A tyrosine on a loop of the target, a YdhG-like domain-containing protein, stands out at this binding site: side chains from both CDR1 and CDR3 of a 117-residue nanobody gather around it. Nothing here comes from experimental measurement; structures and binding effects alike are computational predictions.

Target sequence: MSSTFLTVDEYIDSLSGKAKANATIVRKIIKESAPDAEEGIFYNMPGYKLNGPLVYFASYEKHIGFYPTPSGIETFKRELAIYKSAKGSVQFPLSKPMPLKLISKIVKFRVKDNLRLRVSPS

Starting nanobody sequence: QVQLVESGGGLVQSGDSLRLSCTASGRIDDFLMMGWYRQAPGKRRELVADIFSDGDTHYADSVKGRFTISRDNTKDTVYLQMNSLKPEDTAVYYCNAADFDMRPDYWGKGTQVTVSS

Predicted structure:
């Protein structure tokens, strides 16, 4: 059962304006922070896998939804405190600068966390 | 393993309303997101609406203002209220869910909605 988009390129090409610009830079930062991750479309949004699910994001009308799993949210709870967040999710408003360094830190943490679990999978 | 069961589909006339329900065999509190997709014959499956655990909701442009997604955690159920139905809304509607780790998603078997003129 496939989504509306087949590739992240197709997903980004469907966007315009601020939504497209922010999705493009978020994609770039994720790929730089997790160069070995498999990129694809899951749940009609860009997603990344490296020894299992890594991070996902979606570009919405007024925000980027960022989904680094609960461990990514909990570990960076202090730095994420200024954003609307919940278990497994955080919203980055398009009206403010995208926090690219924080995104990179979270993705790199998720890489280390996933690779650590390689020794004891499940 | 969680199962998703859709209900509420049927044959209606243009302008009518329907409410679809998707009941999970487990707790929907354990999901990051739930949503509805639809597929008409010869077309790709498309996202209709989704709802995240933080209450954030999103809609396809073709249904904005006519459809509303909601959830009731006490009944482990997600609803799609479909108002002002049009023949182009005719499709099989599928419930979908993703857990917080965004593993391979869960899908219902679908429910047919047919809107005649």
């Amino acid at each position: 059962m496939s989504s509306t988009f087949l590739t992240v390129d197709e997903y980004i090409d469907s966007l315009s304006g601020k939504a497209k610009a922010n999705a493009t830079i978020v994609r770039k930062i994720i790929k730089e922070s997790a160069p070995d991750a498999e990129e694809g479309i899951f749940y009609n949004m860009p997603g990344y896998k490296l020894n299992g699910p890594l991070v996902y994001f979606a570009s919405y009308e007024k925000h980027i939804g960022f989904y680094p799993t609960p461990s990514g949210i909990e570990t960076f709870k202090r730095e994420l405190a200024i954003y609307k967040s919940a278990k497994g999710s955080v919203q980055f408003p398009l009206s403010k600068p995208m926090p690219l360094k924080l995104i990179s830190k979270i993705v790199k943490f998720r890489v280390k966390d996933n690779l650590r679990l390689r020794v004891s999978p499940s | 393993q969680v199962q998703l069961v859709e209900s509420g589909g049927g044959l209606v006339q243009s302008g009518d309303s329907l409410r679809l329900s998707c009941t999970a065999s487990g707790r929907i509190d354990d999901f990051l997101m739930m949503g509805w997709y639809r597929q008409a014959p010869g077309k790709r499956r498309e996202l209709v609406a989704d709802i995240f655990s933080d209450g954030d909701t999103h809609y396809a442009d073709s249904v904005k203002g006519r459809f509303t997604i909601s959830r009731d955690n006490t009944k482990d159920t997600v609803y799609l209220q479909m108002n002002s139905l049009k023949p182009e809304d005719t499709a099989v509607y599928y419930c979908n869910a993703a857990d917080f780790d965004m593993r391979p998603d869960y899908w219902g078997k679908g429910t047919q909605v047919t809107v005649s003129s």

Numbering runs sequentially along each chain, not by an antibody scheme. Target residues are labelled as such; all others, and all mutations, belong to the binder.

That tyrosine is target Tyr43, and Met33, Ala98 and Asp105 lie against it. Leu32 and Phe52 rest on target Tyr67, Asp54 and Asp56 hydrogen-bond to target Gln91, and Met102 sits among target Tyr43, Met45 and Tyr56. Each variant is built on, and compared with, the working design, meaning the best so far.

Q: Claim: the F52M, A98Y, D105N variant is a better predicted binder than the starting design. Agree or disagree?

A: Disagree; it is predicted to bind far worse. The mutations replace the CDR2 ring lying on target Tyr67 and the CDR3 side chains against target Tyr43. No reliable pose emerges, so contacts cannot explain the loss, although tyrosine may be too bulky for position 98.

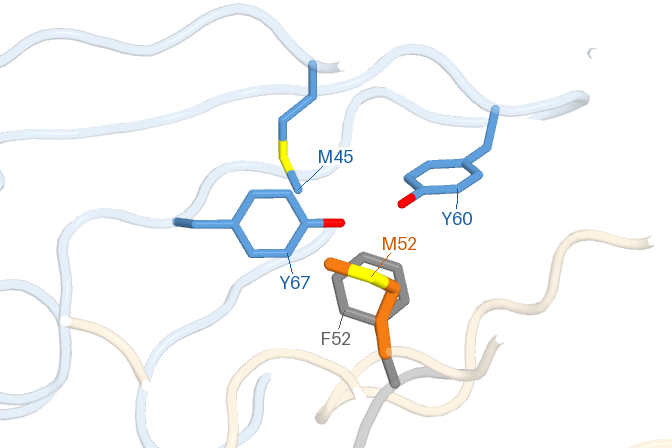
F52M is shown with target Met45, Tyr60 and Tyr67, the old side chain in gray, the new one in orange and target residues in blue. The close-ups each come from a single predicted structure, whose polar contacts are dashed; the text follows the consensus of the predictions, so the two can differ.

Q: Should I expect D54R with P104R to boost binding?

A: No, expect a large decline. In CDR2, Arg54 trades the hydrogen bond with target Gln91 for contacts with target Ser85 and Ala86, while Arg104 in CDR3 finds no lasting partner. CDR3 also loses its backbone hydrogen bonds to target Tyr56 and Tyr43. The new contacts apparently fail to compensate.

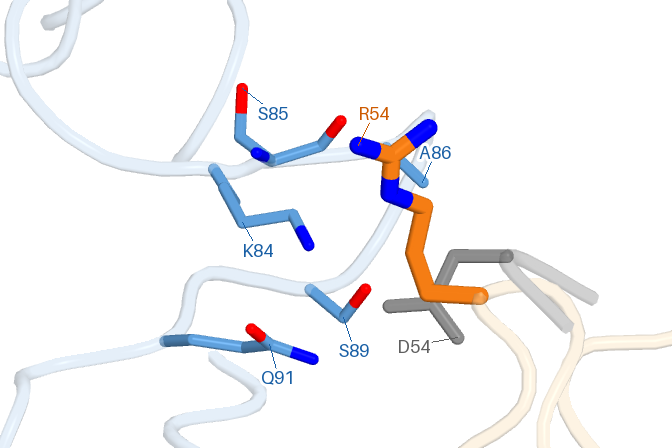
D54R is shown with target Ser85, Ala86 and Gln91.

Q: Briefly, what is the expected effect of M33S, D56V and P104I on binding?

A: They are expected to diminish it greatly. Ser33 and Ile104 have no stable contact with the target. Val56 leans on target Tyr60, but its nonpolar side chain cannot replace the aspartate's hydrogen bonds to target His63 and Gln91. The nanobody shifts, and Asp54 lets go of target Gln91 too.

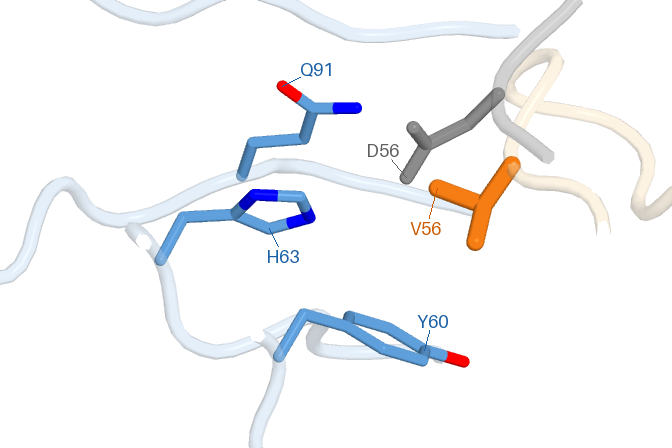
D56V is shown with target Tyr60, His63 and Gln91.

Q: Do H58L, A97Y and M102Y strengthen the binder's hold on the target?

A: No, predicted binding gets much weaker. Beforehand, His58 rests on target Tyr60, Ala97 grazes target Tyr43, and Met102 nestles among target Tyr43, Met45 and Tyr56. The variant cannot be placed with confidence, leaving the cause open.

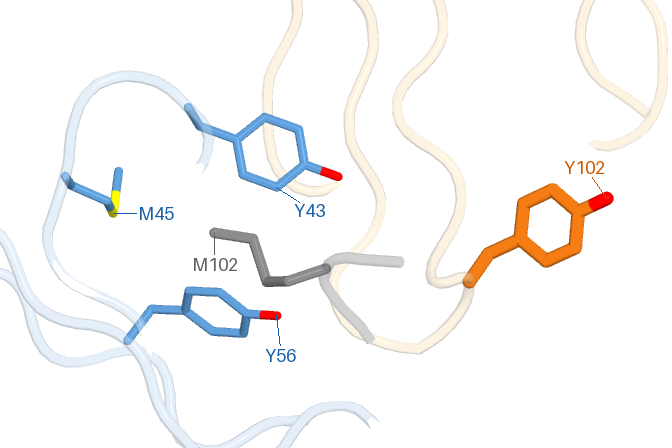
M102Y, laid onto the earlier design's pose, is shown with target Tyr43, Met45 and Tyr56.

Q: I only have budget for variants predicted to improve binding. Does L32V, M33V, F52Y qualify?

A: It doesn't; computed binding drops sharply. The valines shorten CDR1 side chains that meet target Tyr67 and Tyr43, and Tyr52 adds a hydroxyl to a packing ring. Poorer fit is plausible, but there is no dependable pose to check.

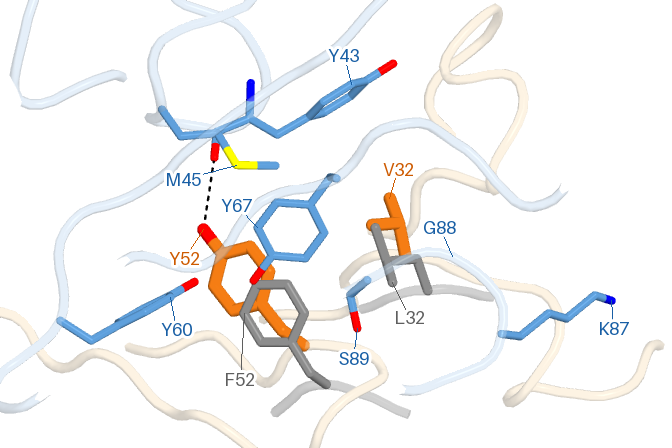
F52Y and L32V are shown with target Tyr43, Met45, Tyr60 and Tyr67.

Q: For binding to the target, is D101N with M102F an upgrade or a downgrade?

A: A predicted upgrade, and both mutations enter the working design. Phe102 keeps the methionine's contacts with target Tyr43, Met45 and Tyr56 and also reaches target Pro53 and Tyr67. A flat, nonpolar ring plausibly suits this aromatic pocket enough to offset CDR3's lost backbone hydrogen bonds. Asn101 stays peripheral, and framework Asp61 gains a hydrogen bond to the backbone of target Met1. Neither mutation is tested alone.

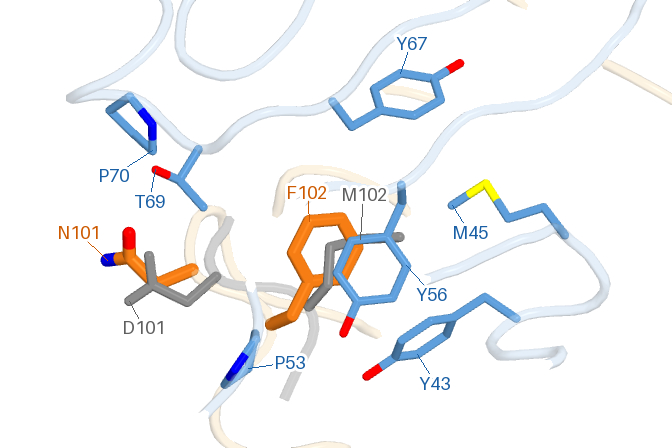
M102F and D101N are shown with target Tyr43, Met45, Pro53, Tyr56 and Tyr67.

Q: Claim: the H58E, A98M, R103H variant is a better predicted binder than the working design. Agree or disagree?

A: Disagree; its modelled binding is far worse. His58, Ala98 and Arg103 lie against target Tyr60, Tyr43 and Pro53, respectively. With them replaced, the pose is too uncertain to show which change does the harm.

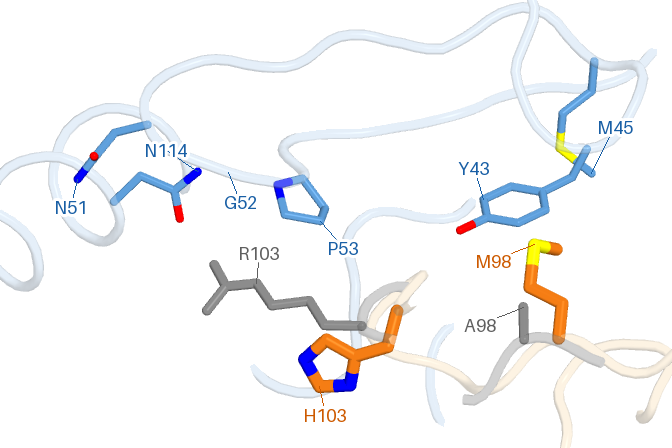
R103H and A98M are shown with target Tyr43, Met45 and Pro53.

Q: Should I expect a boost in binding from D54G, F100N and F102E?

A: No, expect a decline. Glu102 loses the ring's pocket contacts, probably because a charge is costly to bury there. Asn100 keeps target Pro70 but loses target Lys87, and Gly54 bonds through its backbone to target Ser89 instead of reaching target Gln91. The whole binder settles differently.

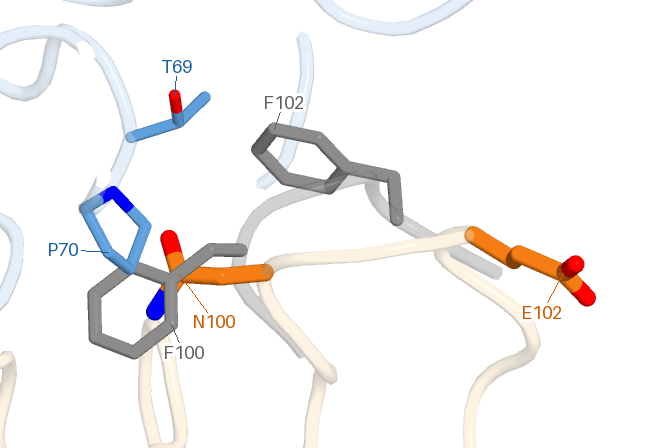
F102E and F100N are shown with target Thr69 and Pro70, the old binder laid onto the new pose.

Q: A short answer, please: what effect should F100L, F102Y and R103E have on binding?

A: They are expected to diminish it. Leu100 still meets target Pro70 and Lys87, and Glu103 still meets target Pro53. Tyr102 stays in the pocket but loses target Met45. Despite new backbone hydrogen bonds to target Tyr43, the added hydroxyl may make the ring harder to seat.

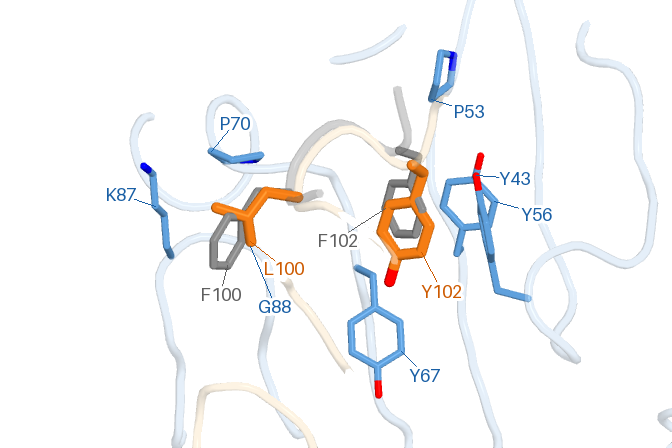
F102Y and F100L are shown with target Tyr43, Tyr56, Tyr67, Pro70 and Lys87.

Q: Do A98P, F100L and F102L tighten the binder's grip on the target?

A: No, the predicted grip is much weaker. Pro98 and Leu100 keep their predecessors' partners, whereas Leu102 no longer reaches target Met45 or Tyr67. Leucine may underfill the pocket, and proline may strain CDR3, but the contacts only partly explain so large a fall.

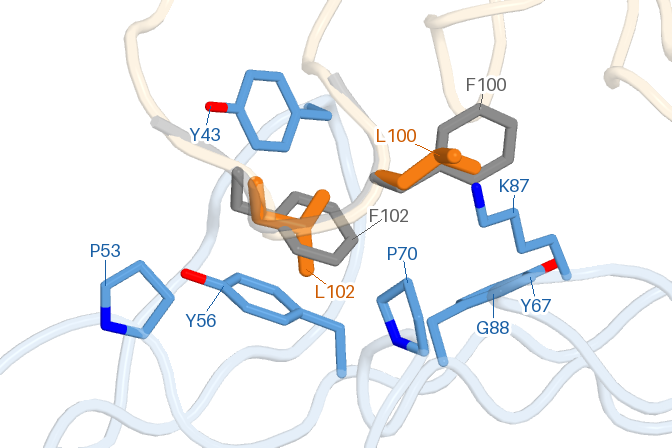
F102L and F100L are shown with target Tyr43, Pro53, Tyr56, Pro70 and Lys87.

Q: My budget covers only predicted gains in binding. Does L32V, S53L, D54I qualify?

A: It doesn't; modelled binding goes far down. Val32 loses target Tyr67, and Leu53 has no regular partner. Ile54 touches a broad stretch between target Lys84 and Gln91 but gives up the hydrogen bond to the latter. Wider contact need not mean a better match, particularly on a largely polar surface.

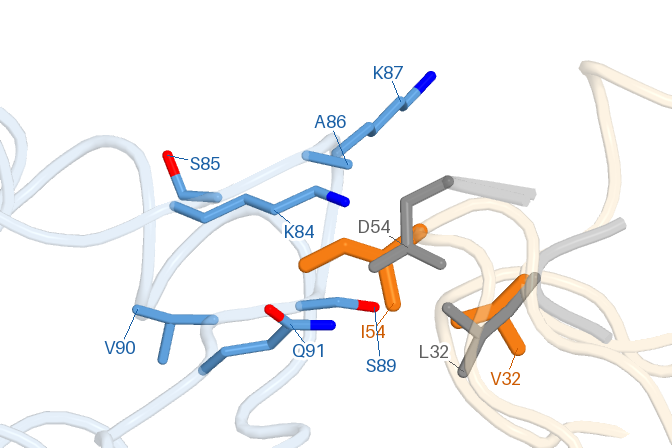
D54I and L32V are shown with target Lys84, Ala86, Ser89 and Gln91.

Q: Is the S53D, N96D, F102Y variant an upgrade or a downgrade for binding?

A: A predicted downgrade. Asp53 in CDR2 gains hydrogen bonds to target Ser89 and the backbone of target Gly88, while position 96 stays marginal. Tyr102, however, only brushes the pocket, and Met33 loses target Tyr43. The lost packing probably outweighs the polar gains.

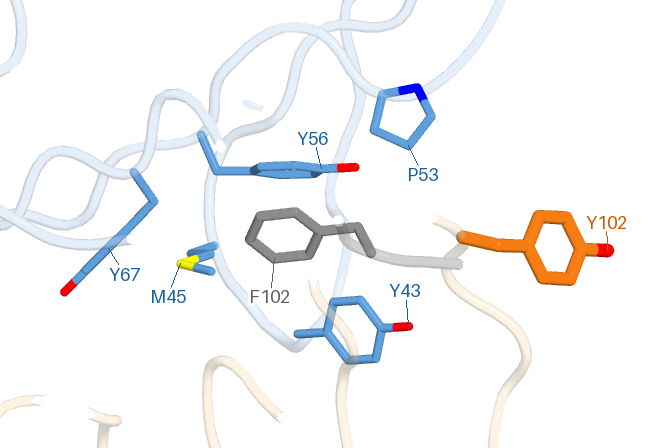
F102Y is shown with target Tyr43, Met45, Pro53, Tyr56 and Tyr67.

Q: Claim: D50S, F52L and D105N give a better predicted binder than the working design. Agree or disagree?

A: Disagree; computed binding is far worse. Leu52 still meets target Tyr67, and Asn105 still meets target Tyr43. Ser50 and His58 lose touch with target Tyr60, although Asp56 picks it up. These modest changes do not account for the size of the loss.

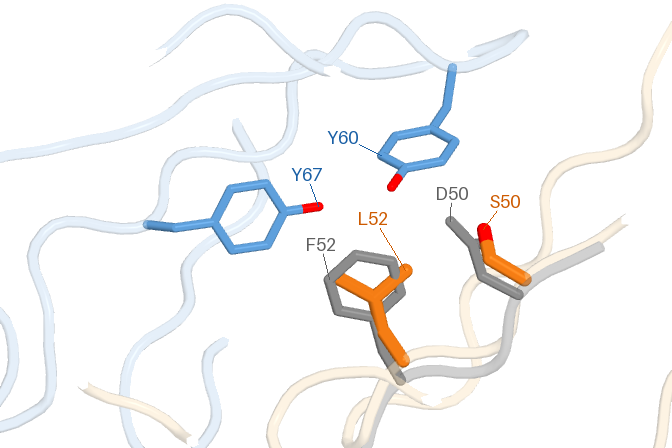
F52L and D50S are shown with target Tyr60 and Tyr67.

Q: Should I expect M33G, H58L and F100L to boost binding?

A: No, expect a steep decline. Glycine removes a side chain lying on target Tyr43, and leucines replace the rings against target Tyr60 and Pro70. Lost packing is a reasonable guess, though no trustworthy pose supports it.

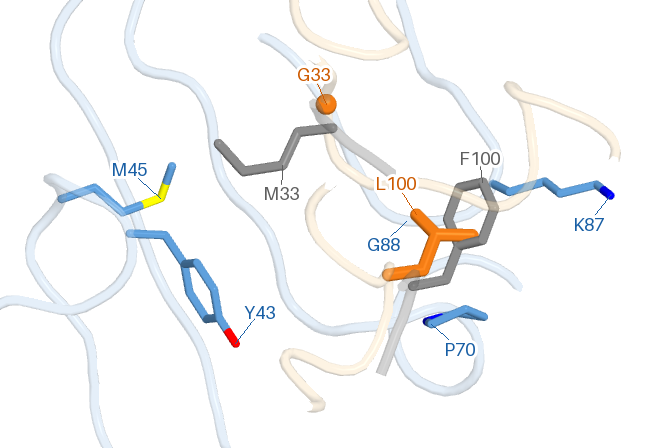
F100L and M33G are shown with target Tyr43, Met45, Pro70 and Lys87.

Q: For my report, what is the expected effect of M33F, S53D and H58R on binding?

A: They are expected to enhance it, and all three join the working design. Phe33 sets a ring against target Tyr43, although Ala98 slips away from it. Asp53 hydrogen-bonds to target Ser89 and the backbone of target Lys87 and Gly88, natural work for a carboxylate. Arg58 retains target Tyr60 while reaching target Met1 and hydrogen-bonding to the backbone of target Tyr43 and Asn44, as a long hydrogen-bond donor can. Any of these may contribute.

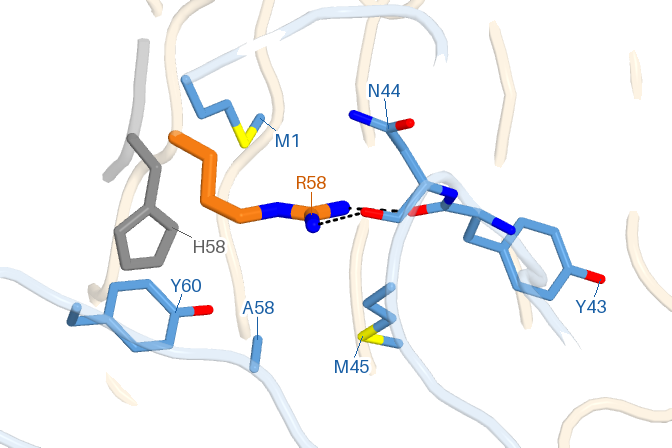
H58R is shown with target Met1, Tyr43, Asn44 and Tyr60.

Q: Does D56W with N101I strengthen how the binder holds onto the target?

A: No, modelled binding gets far weaker. Trp56 lies against target Tyr60 and His63 but loses the hydrogen bonds to target His63 and Gln91. Position 101 remains at the fringe, so those missing bonds are the likelier cause.

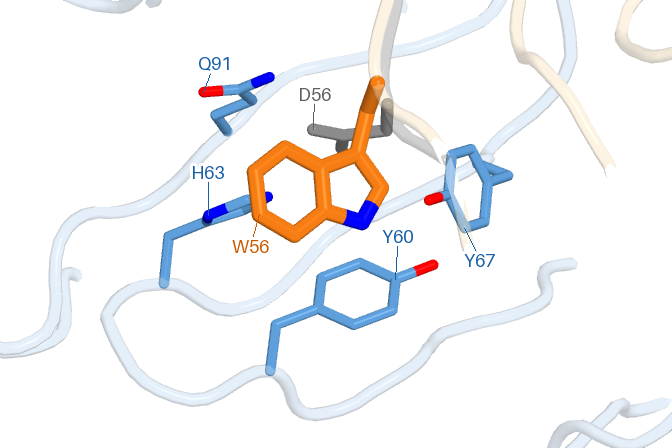
D56W is shown with target Tyr60, His63, Tyr67 and Gln91.

Q: I can only fund variants expected to bind better. Does F52I with F100A qualify?

A: It doesn't; predicted binding goes down. Ile52 keeps target Tyr67 but loses target Met45, and Ala100 keeps target Pro70 but loses target Lys87 and Gly88. Asp53 and Asp54 also shed hydrogen bonds to that target loop. The smaller side chains seem unable to span what the rings cover.

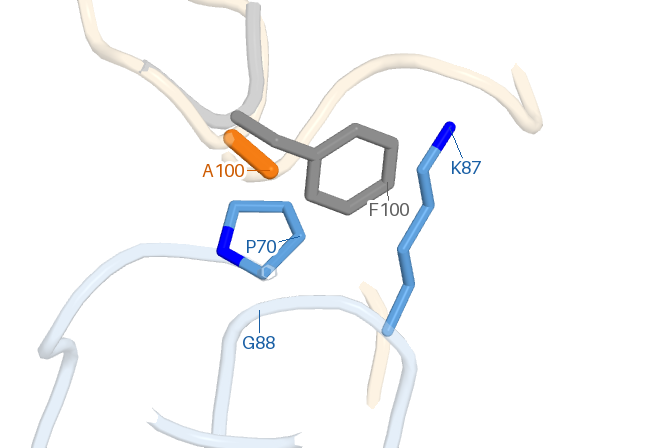
F100A is shown with target Pro70, Lys87 and Gly88.

Q: For binding, is the D29T, T57K, A98V variant an upgrade or a downgrade?

A: A predicted upgrade, and all three mutations are kept. Val98 sits against target Tyr43, which alanine only skims, and Phe33 now also meets target Met45. Valine plausibly fills a small gap. Thr29 has no consistent target contact and Lys57 only grazes target Tyr60, but indirect effects remain possible. The gain comes despite Arg103 approaching the similarly charged target Lys49.

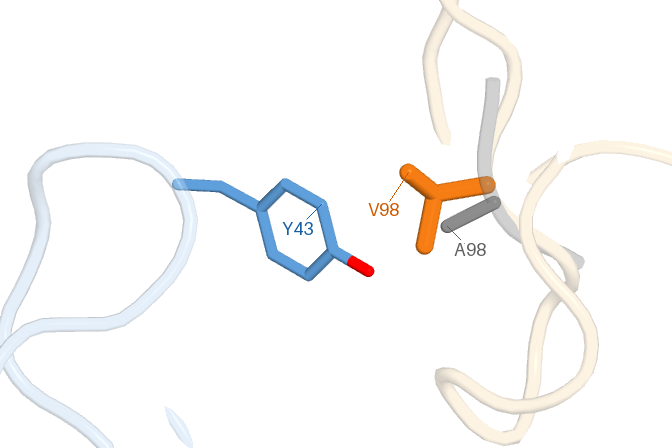
A98V is shown with target Tyr43.

This variant is the best overall, carrying D29T, M33F, S53D, T57K, H58R, A98V, D101N and M102F. It is predicted to bind far better than the starting nanobody, and its interface is modelled with confidence.

Final sequence: QVQLVESGGGLVQSGDSLRLSCTASGRITDFLFMGWYRQAPGKRRELVADIFDDGDKRYADSVKGRFTISRDNTKDTVYLQMNSLKPEDTAVYYCNAVDFNFRPDYWGKGTQVTVSS

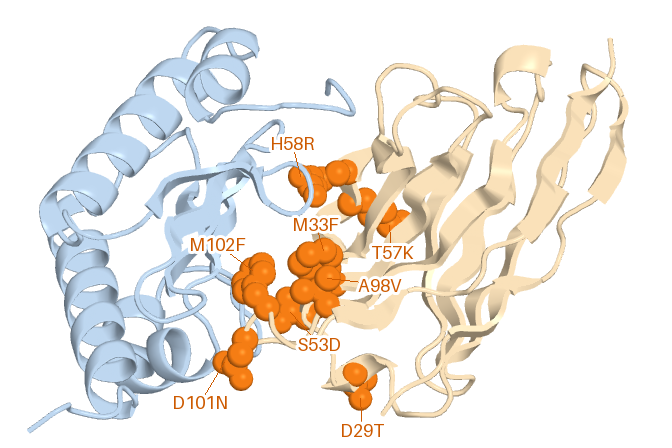
The whole final complex is shown with the target in pale blue, the binder in pale orange and side chains that differ from the start as orange spheres.

What does this target want from a binder? Because mutations always come in groups here, each preference is an inference. The predictions favor a nonpolar, largely aromatic center: Phe102 in the pocket of target Tyr43, Met45, Pro53, Tyr56 and Tyr67, Phe33 and a compact Val98 on target Tyr43, Phe52 across target Met45 and Tyr67, and Phe100 between target Pro70 and Lys87. Leu32 on target Tyr67 and Asp105 on target Tyr43 support it.

Around that center, they favor matched hydrogen bonding. Asp53, Asp54 and Asp56 offer acceptors to target His63, Gln91 and the target loop from Lys87 to Ser89, while Arg58 offers a long donor to the backbone of target Tyr43 and Asn44. Asp53 also appears in a losing variant with poor pocket packing, suggesting that such bonds supplement the center and cannot replace it.

The predictions disfavor variants that put tyrosine, leucine or glutamate at binder position 102, replace Phe52 or Phe100, shrink position 32 or 33, or give up Asp54 or Asp56. They also argue against leucine or glutamate at 58, and against proline or anything as large as methionine or tyrosine at 98.